# Designing a minibinder against a viral aspartyl protease

The target is an aspartyl protease from a viral metagenome.

Target sequence: MYSPSVIAGIDSENQVRIEIEIRGLYKNVSYGAILDTGFSGGLLLPLITAVDVGLERAGGGSVVLADGTIKTLPIFLCRVKLGGRINDVSTIVMGNEVLIGMELINNYHLCVSGGKGVVTVDEEEDMAANYINFDNLTGMIRNLTGGGY

Starting binder sequence: SLEYLEALEVLDREVERLERELKEAKDPEERERIKNVYKKWMATYADILVTMGDFEGVERVRDRLKENGLSEEDIAEVFDEVAEFAELLEAEN

This is the structural model for those sequences.
């Protein structure tokens, strides 16, 4: 057993936390990032953090915020170590928290047990995935609820 | 807004640090690395000024790059990135 365990859990505010290492030009720093599966990007973090670790500007882009607002922001590239892998992810600089999204987690198997308060993250893909293709099923689910969308 | 002003304060401290390091660097390769980081943060600084509509501030960024010894080519690269950002911002509206 040589793969390092990923430190992850559920915090006292019911947020899923996953330990990552952000690797910048000046230093590498570990954070207990909040997982947001509704965030399609890779990483979101405060400006002071981006400056402190030395992130590299990669351009600009428009992002859609949770309230539907569209905002044009500088985009950064960040190397993120999660478990035994270093990932290049798009990075948005805003707010006061370190968040990770689906761009990063898509490369991992994530399990969350809310009842046990346990979160596991691993790289293995030797298990068959049981998942529903929501591209085909989403309309059927919405039609069954009767409450519109 | 206050959020943009706070961002400019953070960036101003970082770019001032980089400007001092540029003056003190003796190794040409180290100086080039510092210059490239400085250009990237100054582009980000200018992006925020464009977002605020502070175009006098954007011109001061150009002057500041010149004052710190950046070539016309270096300055053009910074402002090419800022122009791309400005186009994205206009398309948003």
């Amino acid at each position: 057993m040589y793969s390092p365990s990923v430190i992850a859990g559920i915090d006292s505010e019911n947020q899923v936390r996953i330990e990552i290492e952000i690797r910048g030009l000046y230093k590498n720093v570990s954070y207990g990032a909040i997982l947001d599966t509704g965030f399609s990007g890779g990483l979101l973090l405060p400006l002071i953090t981006a400056v402190d670790v030395g992130l590299e500007r990669a351009g600009g882009g428009s992002v859609v915020l949770a309230d539907g607002t569209i905002k044009t922001l500088p985009i950064f590239l960040c190397r993120v170590k999660l478990g035994g892998r270093i990932n290049d992810v798009s990075t948005i600089v805003m707010g006061n928290e370190v968040l990770i999204g689906m761009e990063l987690i898509n490369n991992y198997h994530l399990c969350v047990s809310g009842g046990k308060g346990v979160v596991t993250v691993d790289e293995e893909e030797d298990m068959a995935a049981n998942y529903i293709n929501f591209d085909n099923l989403t309309g059927m689910i919405r039609n069954l609820t009767g409450g519109g969308y | 807004s206050l959020e943009y002003l706070e961002a400019l304060e953070v960036l101003d401290r970082e770019v001032e640090r980089l400007e001092r390091e540029l003056k003190e660097a003796k190794d040409p390769e180290e100086r080039e690395r510092i210059k490239n980081v400085y250009k990237k943060w100054m582009a980000t600084y200018a992006d925020i000024l464009v977002t605020m509509g502070d175009f006098e501030g954007v011109e001061r960024v150009r002057d500041r790059l010149k004052e710190n010894g950046l070539s016309e080519e270096d300055i053009a690269e910074v402002f090419d990135e800022v122009a791309e950002f400005a186009e994205l911002l206009e398309a948003e509206n």

None of these binders has been made or tested, so every structure and binding effect is a prediction.

## The flanking helices

Problem: Round 1 changes binder glutamate 3 to aspartate and alanine 7 to arginine. In helix 1, Glu3 forms a salt bridge with target Lys71, and Ala7 grazes target Leu47. Which way does predicted binding move?

Solution: It deteriorates sharply, so the starting design remains the parent, the best design so far. Arg7 lies against target Leu47 and hydrogen-bonds to the Val93 backbone, but Asp3 loses the salt bridge, perhaps for lack of reach. Either replacement could be responsible.

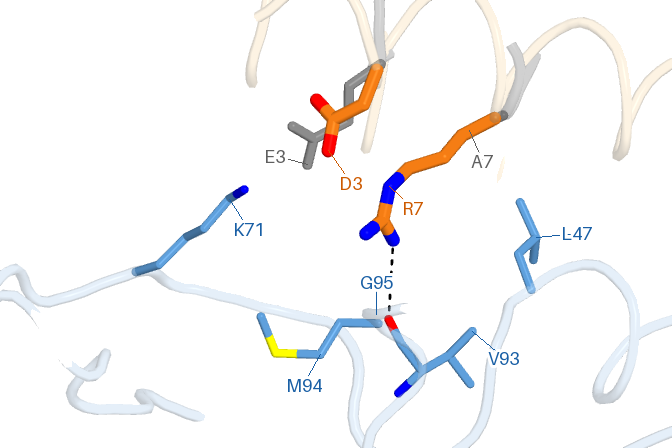
Glutamate 3 to aspartate and alanine 7 to arginine near target Leu47, Lys71 and Val93, with old side chains gray, new ones orange and target residues blue. The close-ups each come from a single predicted structure, whose polar contacts are dashed; the text goes by what most predictions agree on, which may be fewer bonds.

Problem: Round 2 changes binder glutamate 14 to glutamine and leucine 88 to histidine. Glu14 hydrogen-bonds to target Tyr26 and touches Val51, while Leu88, in helix 4, rests on target Gly60. What is the verdict?

Solution: Unfavorable, with much weaker predicted binding and no reliable bound structure. Losing a charge or making a greasy contact polar could each be costly.

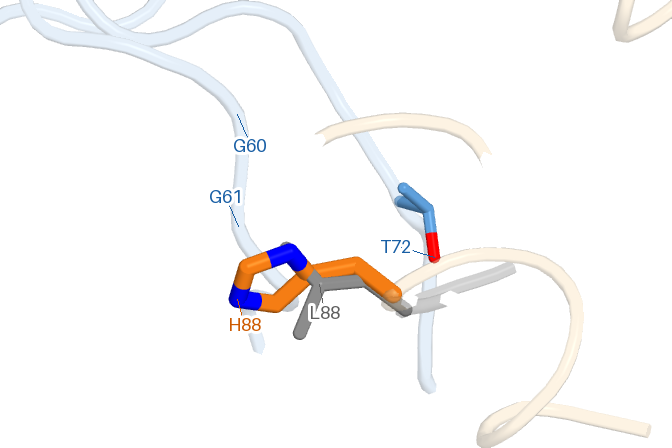
Leucine 88 to histidine beside target Gly60, Gly61 and Thr72.

Problem: Round 3 changes binder phenylalanine 85 to isoleucine. Phe85, in helix 4, covers target Thr72, Leu73 and Pro74. Would the binder hold on more firmly?

Solution: No, far less firmly in the prediction, and its placement becomes uncertain. Isoleucine is also hydrophobic, but its smaller, branched shape probably cannot cover this strand as a flat ring does.

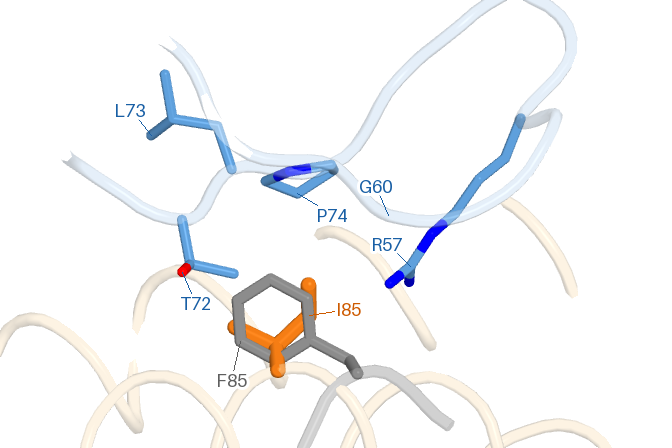
Phenylalanine 85 to isoleucine beside target Thr72, Leu73 and Pro74.

Problem: Round 4 changes binder arginine 60 to lysine and leucine 88 to lysine. Arg60, in helix 3, makes no lasting target contact, and Leu88 rests on target Gly60. In which direction does affinity shift?

Solution: Downward; predicted affinity drops. Lys88 still touches target Gly60 and adds a hydrogen bond to its backbone, while binder Lys60 makes no lasting contact. A charge may suit the flat glycine surface poorly, though the two effects cannot be separated.

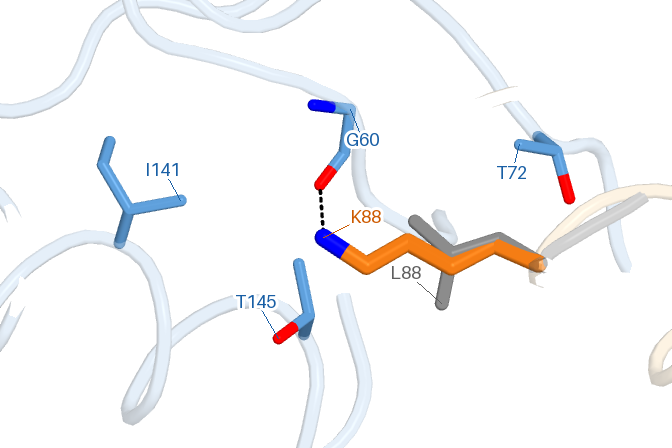
Leucine 88 to lysine near target Gly60 and Thr72, with the old binder laid onto the new pose.

Problem: Round 5 changes binder alanine 7, which only brushes target Leu47, to threonine. Does this variant bind better or worse than the parent?

Solution: Much worse, by prediction, and no dependable pose emerges. Threonine's branch may crowd the site, and it favors a helix less than alanine does.

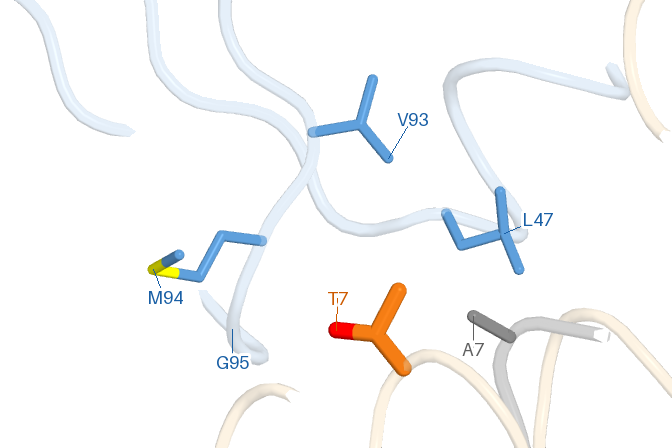
Alanine 7 to threonine near target Leu47 and Val93.

Problem: Round 6 changes binder glutamate 84 to lysine. Glu84 sits in helix 4 without a persistent target contact. Which way does binding move?

Solution: Predicted binding improves, and the Lys84 variant becomes the parent. Lys84 has no persistent contact either, so contacts do not explain the gain. A positive charge might ease repulsion within this acidic helix.

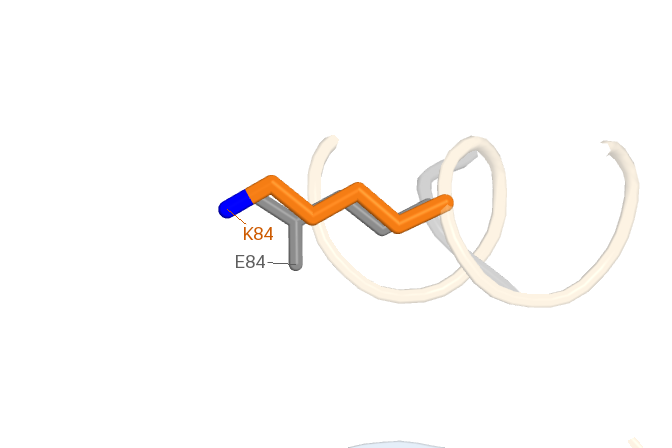
Glutamate 84 to lysine, with no target residue close enough to be drawn.

## Around target Tyr26, Leu47 and Thr72

Problem: Round 7 changes binder glutamate 14 to arginine. Glu14 hydrogen-bonds to target Tyr26 and leans on Val51. What is the verdict?

Solution: Unfavorable, with weaker predicted binding. Arg14 lies against target Tyr26 and bonds to the Val51 backbone, and the binder shifts. Its Glu3 and Tyr4 now meet target Leu47, its Val10 and Leu11 leave that residue, and its Arg17 loses a hydrogen bond to target Tyr26. The longer, positive side chain seems to unseat helix 1.

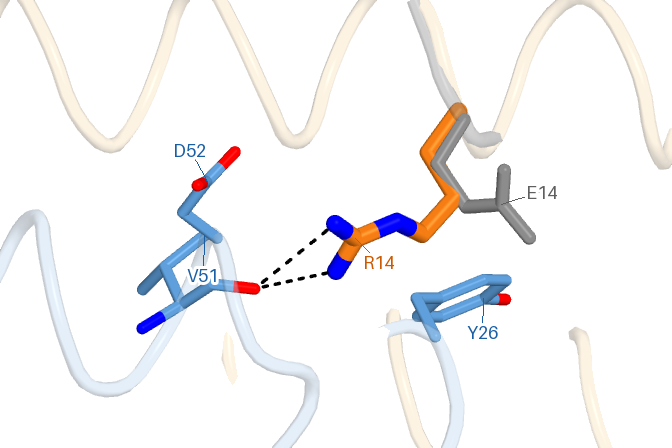
Glutamate 14 to arginine near target Tyr26, Val51 and Asp52, with the old binder laid onto the new pose.

Problem: Round 8 changes binder tyrosine 4 to phenylalanine. Tyr4, near the start of helix 1, just reaches target Lys71. Would the grip be firmer?

Solution: No, it is predicted to be about as firm as before, and the parent stays. Phe4 has no regular target contact, while binder Glu14 gains packing on target Tyr26. The lost hydroxyl apparently contributes little.

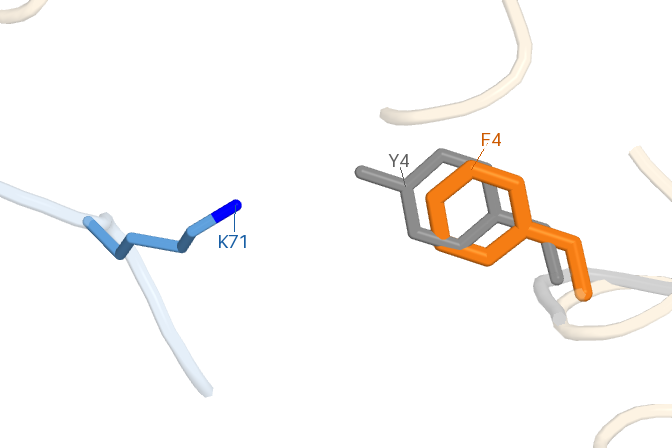
Tyrosine 4 to phenylalanine near target Lys71.

Problem: Round 9 changes binder alanine 7 to serine and leucine 89 to phenylalanine. Ala7 grazes target Leu47, and Leu89, in helix 4, sits against target Thr72. In which direction does affinity shift?

Solution: Upward; predicted affinity rises, and both replacements join Lys84 in the new parent. Ser7 and Phe89 keep their predecessors' partners. Binder Glu14 and Val37 gain packing on target Tyr26, and binder Leu88 reaches target Gly61, although some contacts fade, including binder Val37 with target Leu25. The binder may settle more snugly, but this round alone cannot credit either replacement.

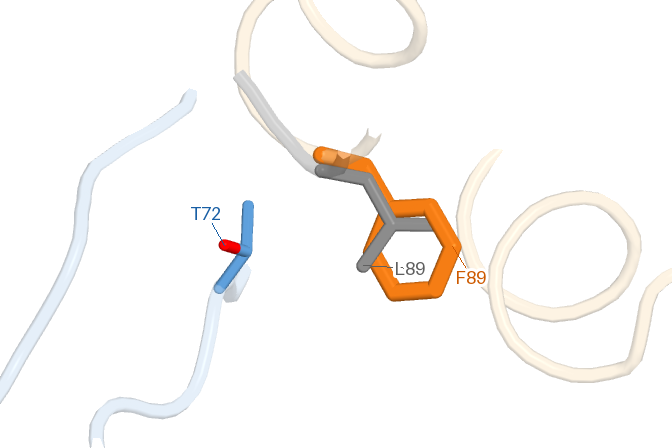
Leucine 89 to phenylalanine beside target Thr72.

Problem: Round 10 changes binder serine 7, in light contact with target Leu47, to alanine. Does this bind better or worse than the parent?

Solution: Predicted binding is far worse. Ala7 touches target Leu47 just as lightly, so contacts leave the drop unexplained. Only the hydroxyl differs, which shows that Ser7 matters to the prediction, at least with Phe89 present.

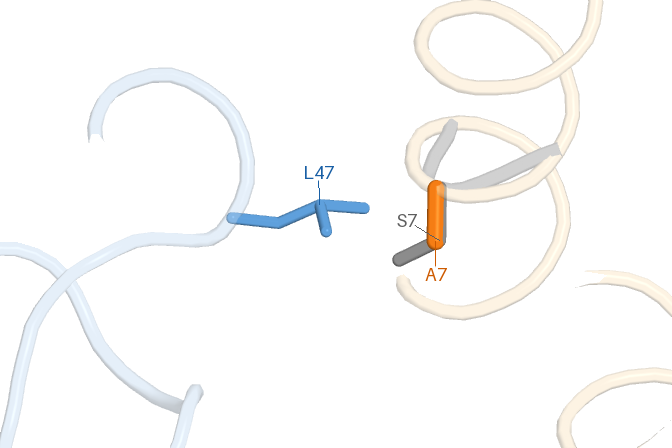
Serine 7 to alanine near target Leu47.

## Between the target's helix and strands

Problem: Round 11 changes binder serine 7 to threonine and tryptophan 41 to glutamine. Ser7 brushes target Leu47. Trp41, in helix 2, hydrogen-bonds to target Tyr26 and nestles against Ala50, Val51 and Phe76. Which way does binding move?

Solution: Predicted binding deteriorates greatly. Gln41 keeps the hydrogen bond but none of the packing. Thr7 presses on target Leu47, Ile48 and Val51, while binder Val10 and Leu11 leave Leu47. Binder Glu14 loses its bond to target Tyr26 and nears the like-charged Asp52. Losing the large ring plausibly hurts, but Thr7 also fares badly alone in round 5.

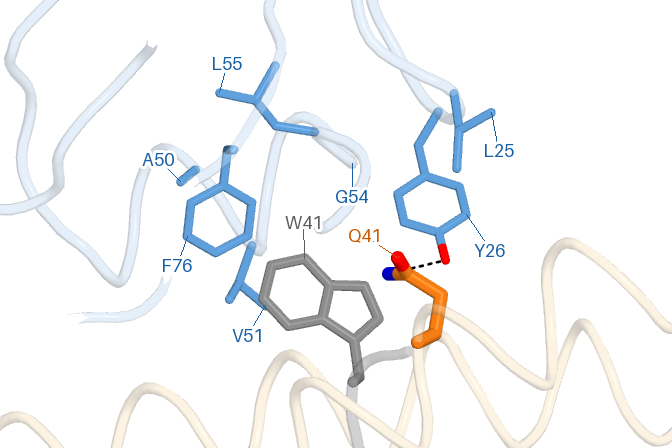
Tryptophan 41 to glutamine near target Tyr26, Ala50, Val51 and Phe76.

Problem: Round 12 changes binder glutamate 14 to arginine and phenylalanine 89 to tyrosine. Glu14 bonds to target Tyr26 and touches both it and Val51, while Phe89 lies on target Thr72. What is the verdict?

Solution: Unfavorable, as computed binding weakens. Tyr89 keeps the Thr72 contact. Arg14 bonds to the target's Val51 backbone, binder Val10 and Leu11 again leave target Leu47, and binder Arg17 loses its bond to target Tyr26. The resemblance to round 7 points to Arg14 and leaves the effect of Tyr89 uncertain.

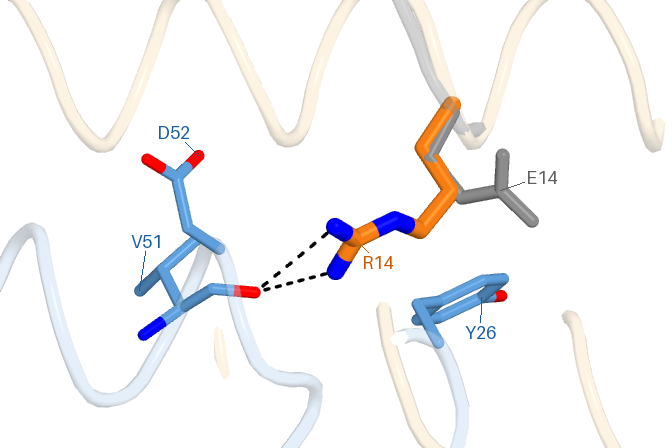
Glutamate 14 to arginine beside target Tyr26, Val51 and Asp52, with the old binder superimposed on the new pose.

Problem: Round 13 changes binder glutamate 14 to leucine. Glu14 contacts target Tyr26 and Val51, with a hydrogen bond to the tyrosine. Would the binder hold on more firmly?

Solution: No, the predicted hold is far weaker, with no trustworthy pose. Leucine cannot make that hydrogen bond. Since variants carrying glutamine or arginine also fall behind, the site probably favors glutamate's combination of length and negative charge.

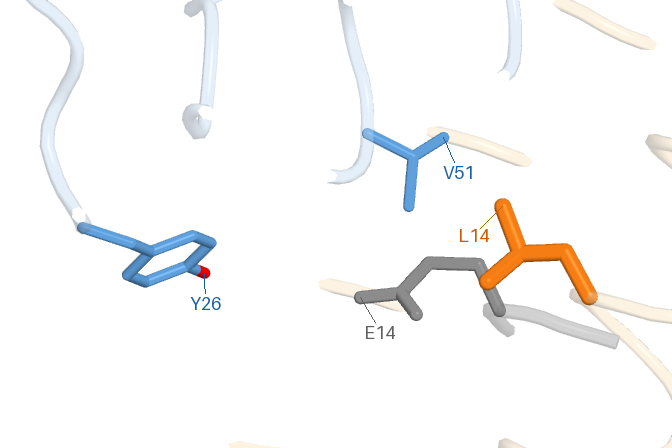
Glutamate 14 to leucine near target Tyr26 and Val51.

Problem: Round 14 changes binder aspartate 47 to histidine and leucine 88 to alanine. Asp47, in helix 2, forms a salt bridge with target Arg57 and touches Pro74. Leu88 spans target Gly60, Gly61 and Thr72. In which direction does affinity shift?

Solution: Steeply downward in the prediction, and the binder cannot be placed with confidence. Histidine lacks the negative charge that pairs with target Arg57, and alanine is probably too short to cover the glycines. Either loss might account for the result.

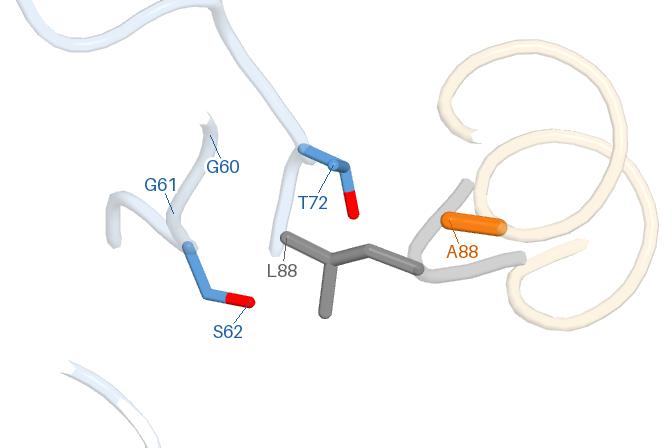
Leucine 88 to alanine near target Gly60, Gly61 and Thr72.

Problem: Round 15 changes binder valine 10 to isoleucine. Val10, in helix 1, fits against target Leu47, Ile48 and Val51. Does this bind better or worse than the parent?

Solution: Neither; predicted binding is about the same, so the parent stays. Ile10 keeps the same partners, and binder Lys40 gains packing on target Glu56. The patch seems to accept the extra carbon without rewarding it.

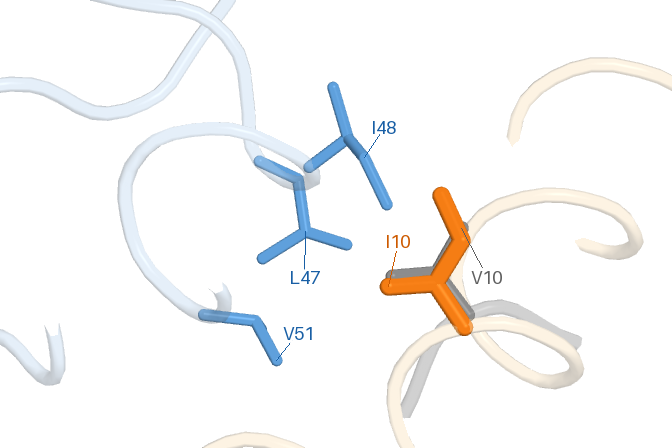
Valine 10 to isoleucine beside target Leu47, Ile48 and Val51.

## What this target wants from a binder

The best design comes from round 9 and carries Ser7, Lys84 and Phe89. It is predicted to bind far better than the start, with a confidently modelled interface.

Final binder sequence: SLEYLESLEVLDREVERLERELKEAKDPEERERIKNVYKKWMATYADILVTMGDFEGVERVRDRLKENGLSEEDIAEVFDEVAKFAELFEAEN

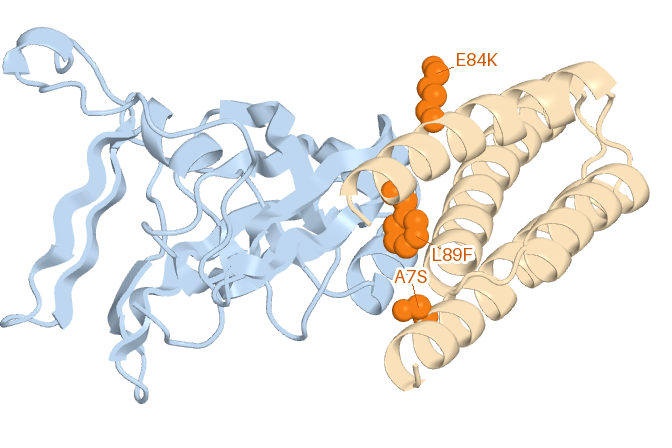
The final complex, with the target pale blue, the binder pale orange and side chains that differ from the start as orange spheres.

The predictions favor hydrophobic cover on the target's Leu47 to Val51 helix, supplied by binder Leu11, Trp41 and valine or isoleucine at 10. Target Tyr26 takes hydrogen bonds from binder Glu14, Arg17 and Trp41.

On the target's strands, the predictions favor binder Phe85 over Thr72 to Pro74, with binder Leu88 on the glycines and Phe89 on Thr72. Binder Asp47 and Glu81 pair with target Arg57, and binder Lys40 with target Glu56. Binder Ser7 and Lys84 are favored too, for reasons the contacts do not reveal.

The predictions argue against arginine or leucine at binder position 14, isoleucine at 85, and threonine or a return to alanine at 7. Replacing binder Trp41, Asp47 or Leu88 also looks risky, though each changes only in combination with another residue.